The target is a protein adenylyltransferase from Methanocorpusculum sp., possibly a single domain of it.

Target sequence: MRDHVLSLLAEHIQEIRTRFGIDTLQLFGSVSRGEDTPLSDIDLLYTFQPGALSLEHVAGLEDYLEDLFERRVDLVSRKWINPYFRDTVLREAISV

Starting nanobody, numbered sequentially along the chain: EVQLVESGGGLVQAGGSLRLSCVASGIGARINNMAWYRQPPGNERDWVATILLSRTGYADSVKGRFTVSRDNAKNTLYLQMNSLEPEDTATYYCWDSYRLIWGQGTLVTVSS

Predicted starting complex, target first:
């Protein structure tokens, strides 16, 4: 699943940046570790381009990605990740 | 309209227990990345506990006494507080990292 998810994200990354004001996107969680099941969610870290912060952008991106992957996608703000988890999450994160 | 509403605060004696609730409402309501903070009287807001997906984390001062949990069907975050001490007296706030919003807070007073 990991290589397929990364390939599709790479194909769409310019549209994602433009439509939703996204600066960076990273894969983490069970898919990034190769521990996913057919029912696993896709977990992504995001950052916004300067001045592009918007709840509508995050919700729109979530809908876009769930349509693209035909499964649940969990978007997590990289900027606001709690320091307690930061090192472990960032260690497994894979940039798109 | 996105809202977080805390409840369950009150007056309790040292050694007692309380369970706080934070109900999240709004479009796409999810409780996957949320936290509890507290503000003791006259002090700054301090982190207490966090849920990130299947992960939980706790401040050292509450570890072993407090448990954060959630009920996705009810869009509710919980904080189970056991073995309460007077130092736990504070207004407790929930924080939604997805929506970047705070609740209004619920007061917990622990008497000696």

All structures and binding changes here come from a prediction model and its interface score, with nothing measured in the lab.

## Positions 30, 52 and 55

What do R30E, L52I and R55I do to the starting design, our first reference? Predicted binding is greatly reduced, and the variant cannot be placed reliably. In the reference, Arg30 (CDR1) forms salt bridges with the target's Glu62, Glu66 and Asp74. In CDR2, Leu52 lies against target Val76, Ile81 and Phe85, and Arg55 pairs with target Glu92. Losing both arginines and putting glutamate among acids probably hurts, though the substitutions cannot be separated.

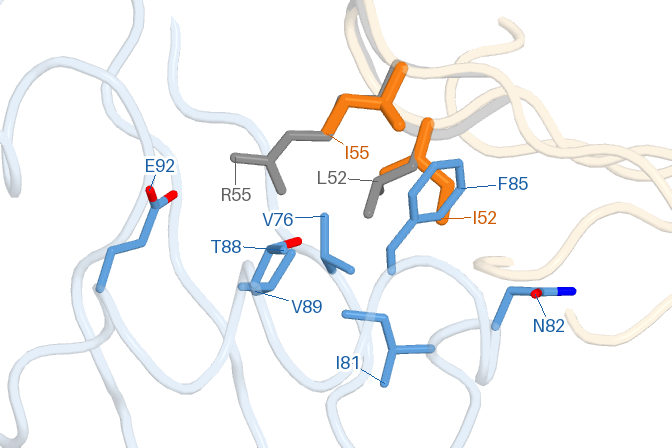
L52I and R55I on the earlier pose near target Val76, Phe85 and Glu92, with old side chains gray, new ones orange and target residues blue. Each close-up shows one of several predicted models, with close polar atoms joined by dashes; some don't hold up in repeat predictions, and the text doesn't count them.

## Positions 32, 98 and 100

How do N32Y, Y98R and L100G fare? Predicted affinity is far lower, with no dependable pose. The reference's Asn32 (CDR1) hydrogen-bonds to target Asp74, while in CDR3, Tyr98 touches target Val58 and Leu100 meets target Leu53 and Trp80. Glycine's lack of a nonpolar side chain is one possible cause.

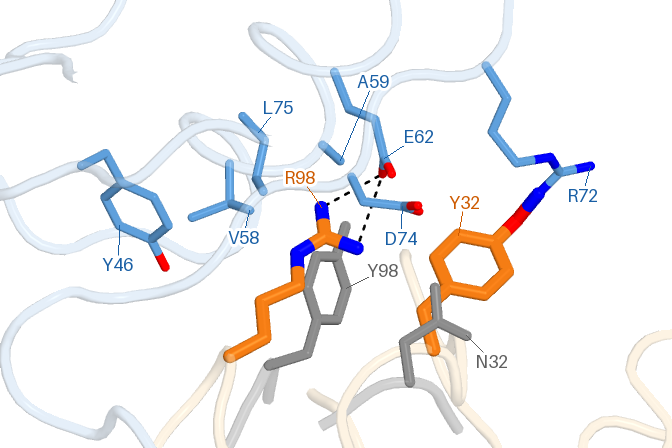
Y98R and N32Y with target Val58, Glu62 and Asp74.

## Position 56

Does T56L in CDR2 matter? The predicted effect is positive, and this variant becomes the reference. Threonine and leucine both only graze the target's Tyr84 and Phe85, so the contacts do not explain the gain.

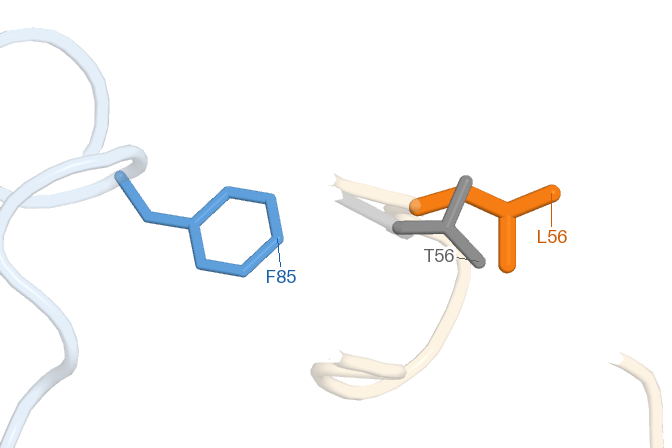
T56L with target Phe85.

## Positions 50, 98 and 99

What about T50Y, Y98E and R99K? Predicted binding is improved, and all three carry forward. In CDR2, Tyr50 gives up threonine's hydrogen bond to target Asn82 but rests against Asn82, Tyr84 and Phe85. Where Tyr98 hydrogen-bonded to target Glu62, Glu98 bonds to target Tyr46 and the Ser77 backbone. Lys99 (CDR3) leans on target Leu55, which arginine only brushed. The binder's Asn32 also switches from Asp74 to the Leu75 backbone. No single substitution can take the credit.

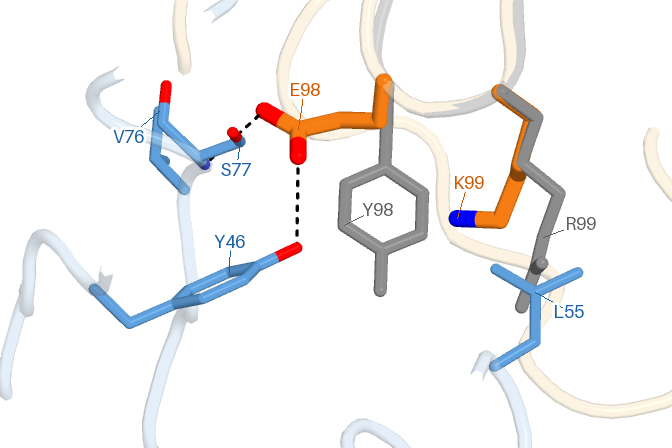
Y98E and R99K near target Tyr46, Leu55 and Ser77, with the old binder laid onto the new pose.

## Positions 51, 52 and 58

Do I51T, L52E and Y58R suit CDR2? The variant is far inferior by the score, and its placement is uncertain. The binder's Ile51 and Tyr58 scarcely reach the target, but Leu52 sits on target Val76, Ile81 and Phe85. Burying a charge in that nonpolar patch is the likeliest problem.

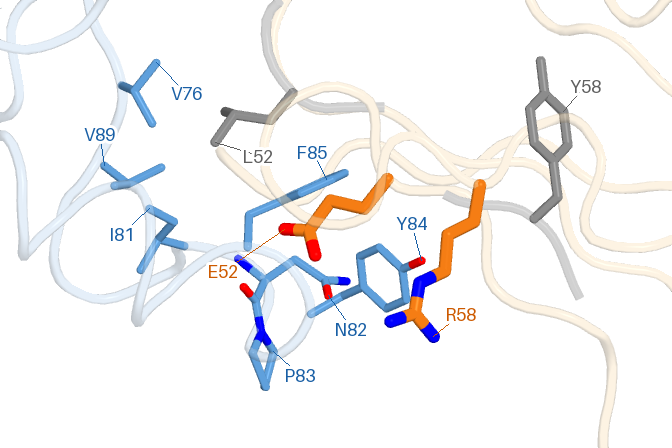
L52E and Y58R on the earlier pose, near target Val76, Ile81, Tyr84 and Phe85.

## Positions 53, 58 and 99

What follows from L53R, Y58L and K99L? The predicted effect is strongly negative, leaving no credible pose. The reference's Leu53 (CDR2) fits against target Phe28, Asp43, Asp74 and Val76. Arginine might complement the acids, yet could be too long for this spot. Changing the binder's peripheral Tyr58, or Lys99 beside target Leu55, may also contribute.

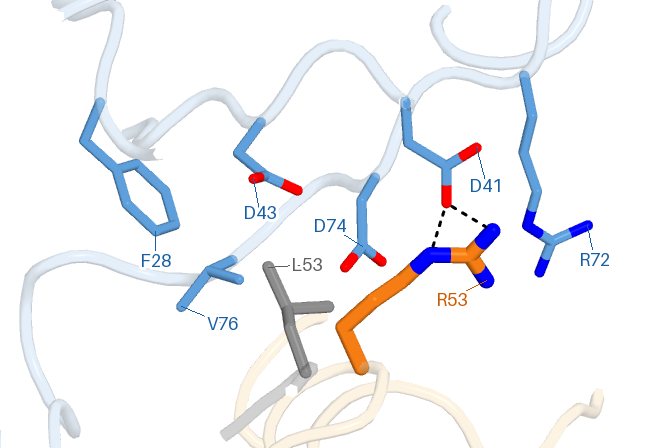
L53R with target Phe28, Asp43, Asp74 and Val76.

## Isoleucine at 98

How does E98I perform alone? Predicted affinity is much lower, and the model settles on no clear pose. Isoleucine's side chain cannot make the hydrogen bonds that Glu98 forms with target Tyr46 and the Ser77 backbone, which suggests they matter.

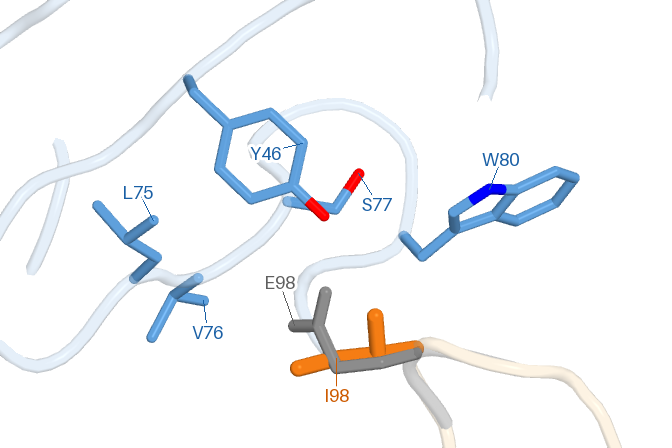
E98I on the earlier pose, near target Tyr46, Val76 and Ser77.

## Arginine at 98

And E98R, which is polar? Predicted binding is sharply reduced, with no trustworthy pose. Arginine donates hydrogen bonds, whereas glutamate accepts them. Together with isoleucine, this suggests that the site by target Tyr46 and Ser77 prefers an acceptor.

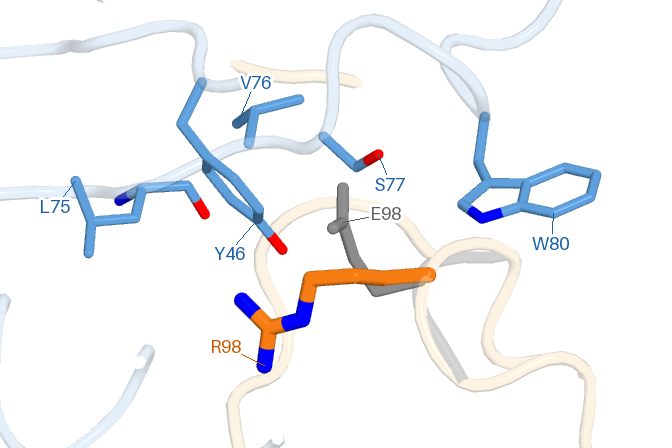
E98R on the earlier pose, near target Tyr46, Ser77 and Trp80.

## Position 28

What does G28S do in CDR1? The variant is superior by the score and becomes the reference. Glycine skims target Ala59, and serine also comes near Leu55, Val58 and Glu62. Such faint contacts explain little, though serine may steady the loop.

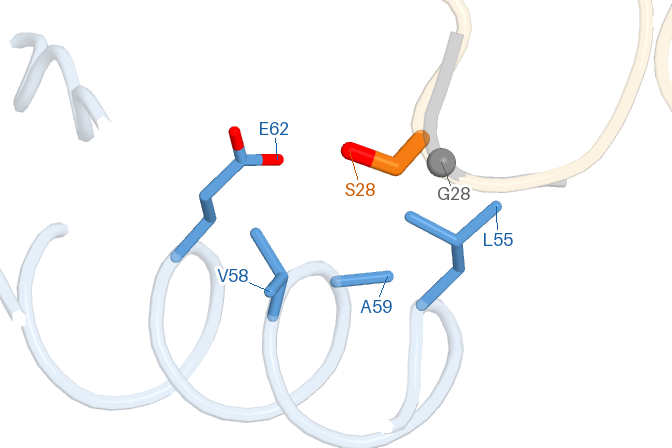
G28S with target Leu55, Val58, Ala59 and Glu62.

## Leucine at 32

How does N32L fare by itself? Predicted affinity is far lower, and the pose is unresolved. Leucine's side chain cannot replace Asn32's hydrogen bond to the target's Leu75 backbone, which may matter in this reference.

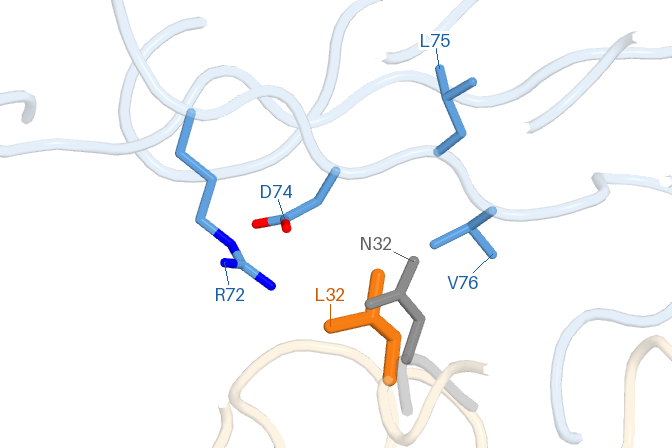
N32L on the earlier pose, near target Asp74 and Leu75.

## Leucine at 50

What about Y50L alone? The predicted effect is strongly negative, with no reliable placement. Tyr50 covers target Asn82, Tyr84 and Phe85, and the smaller leucine may fit them less well with the rest of the binder unchanged.

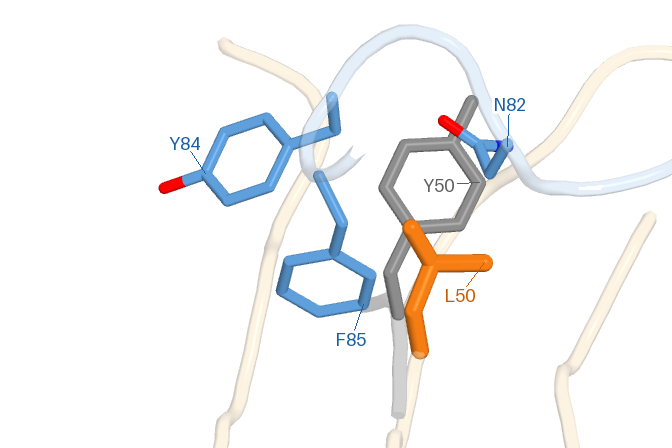
Y50L with target Asn82, Tyr84 and Phe85.

## Positions 30, 32 and 53

Are the conservative R30K, N32T and L53I tolerated? Predicted binding is greatly reduced, without a convincing pose. Arg30 pairs with target Glu62 and Glu66 and hydrogen-bonds to the Val73 backbone, an arrangement lysine may not reproduce. Threonine and isoleucine branch near the backbone, possibly disturbing the fit at target Leu75 and Phe28. Any of them could be responsible.

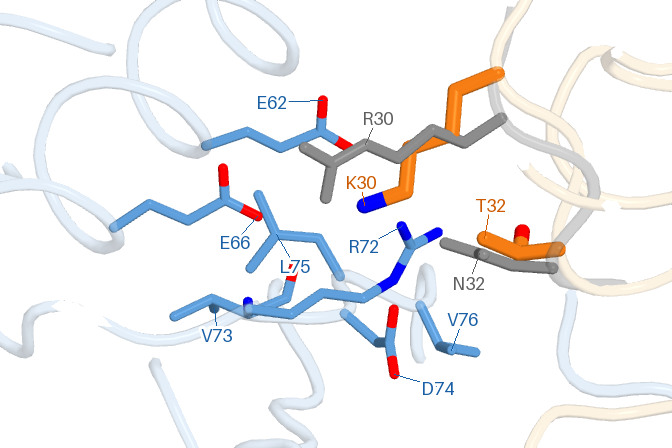
R30K and N32T on the earlier pose, near target Glu62, Glu66, Val73 and Leu75.

## Position 27

What does I27H bring to CDR1? Predicted affinity is lower. Ile27 nestles against target Leu55, Glu56 and Ala59, while histidine loses Leu55 and only brushes the others. This helical surface seems to prefer an aliphatic side chain.

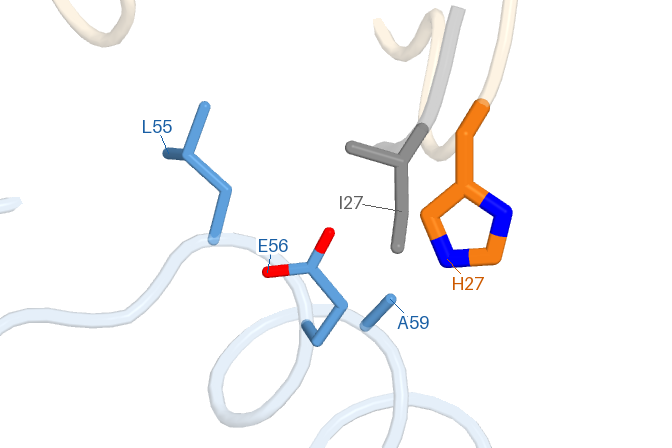
I27H with target Leu55, Glu56 and Ala59.

## Positions 32, 50 and 51

What happens when N32L and Y50L are combined with I51L? Predicted binding is improved, making this the new reference. Leu32 trades the bond to target Leu75 for contact with Asp74, and Leu50 keeps tyrosine's partners, Asn82, Tyr84 and Phe85. Leu51, like isoleucine, hardly reaches Phe85. The binder's framework Arg70 also ends up near target Arg72, a like charge.

These contacts do not explain why substitutions that are unfavorable separately help in this combination. I51L is never tested alone, so the lesson is that an effect can depend on the other residues present.

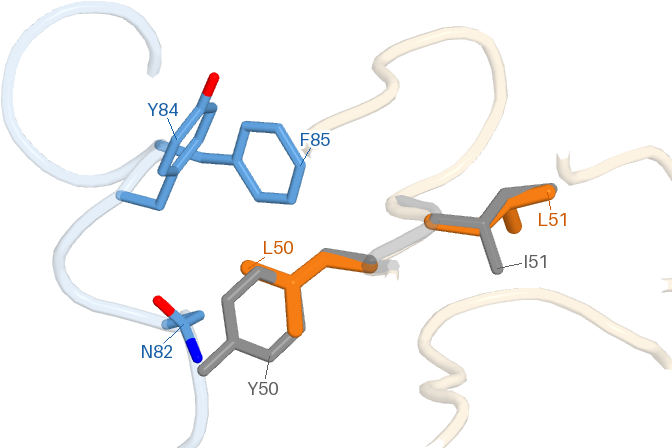
Y50L and I51L with target Asn82, Tyr84 and Phe85.

## Position 33

Does N33L suit CDR1? The variant is far inferior by the score and lacks a dependable pose. Asn33 makes only glancing contact with target Val76, Trp80 and Ile81, so contacts offer little explanation. It may support the loop's shape.

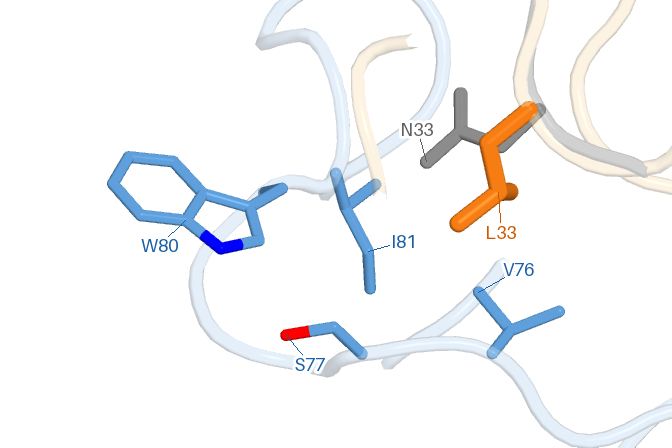
N33L on the earlier pose, near target Val76, Trp80 and Ile81.

## Glutamate at 50

What is the effect of L50E? Predicted affinity is much lower, and placement is uncertain. Uncharged threonine, tyrosine and leucine have each served near target Asn82 and Phe85. A carboxylate would probably lose water there without gaining a countercharge.

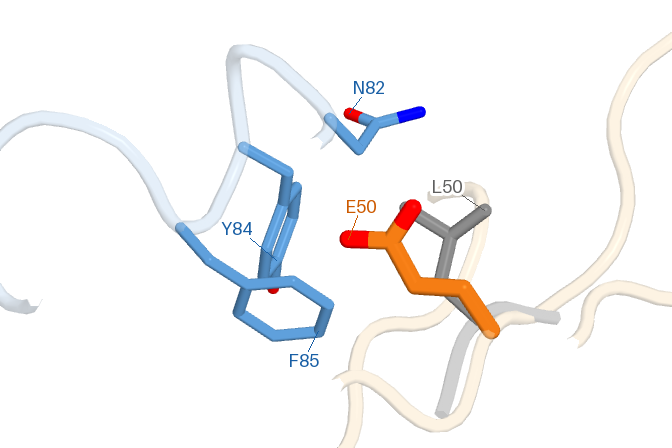
L50E on the earlier pose, near target Asn82, Tyr84 and Phe85.

## Positions 55, 56 and 57

How do R55L, L56I and G57L change CDR2? Predicted binding is heavily reduced, with no clear pose. Arg55 lies along target Phe28, Phe85 and Val89 and pairs with Glu92, a salt bridge leucine cannot make. The binder's Leu56 and Gly57 are peripheral, but replacing glycine could also strain the loop.

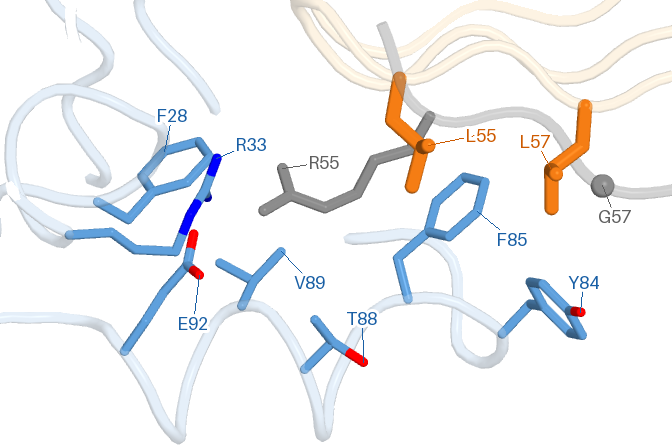
R55L and G57L with target Phe28, Phe85, Val89 and Glu92.

## Glutamate at 32

What does L32E do? The predicted effect is strongly negative, and no reliable pose emerges. Leu32 rests on target Asp74, so glutamate would plausibly bring two negative charges together.

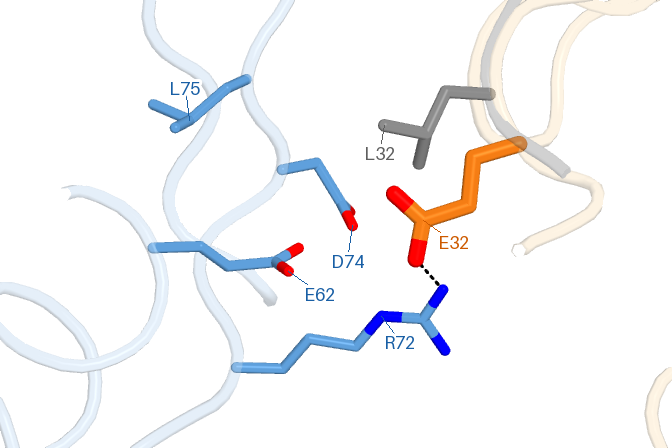
L32E with target Glu62, Arg72, Asp74 and Leu75.

## What the target asks for

The best design carries G28S, N32L, T50L, I51L, T56L, Y98E and R99K. It is far superior to the start by the score, with a confidently modelled interface.

Final sequence: EVQLVESGGGLVQAGGSLRLSCVASGISARILNMAWYRQPPGNERDWVALLLLSRLGYADSVKGRFTVSRDNAKNTLYLQMNSLEPEDTATYYCWDSEKLIWGQGTLVTVSS

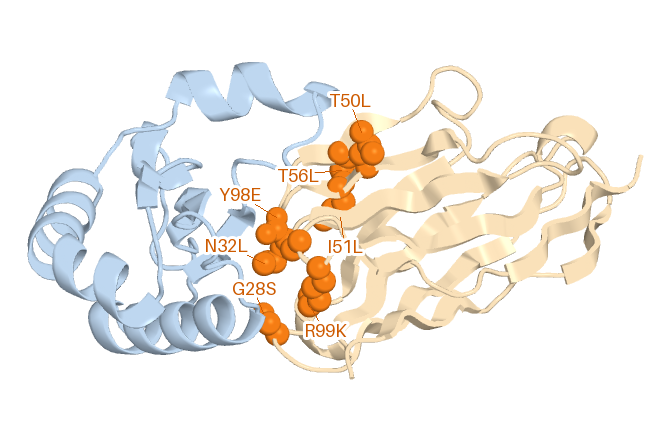
The final complex, with the target pale blue, the binder pale orange and side chains that differ from the start as orange spheres.

The predictions favor nonpolar binder side chains at 27, against target Leu55 and Ala59, and at 50, 52 and 53, across target Tyr84, Phe85, Val76 and Phe28. They favor a hydrogen-bond acceptor, glutamate, at 98 for target Tyr46 and Ser77. Binder Arg30, Arg55 and Leu100 appear worth keeping for target Glu62 and Glu66, Glu92, and Trp80, respectively, though none is changed alone.

The predictions disfavor glutamate at binder positions 32 and 50, isoleucine or arginine at 98, histidine at 27 and leucine at 33. Leucines at 32 and 50 are favored only as part of the set with Leu51.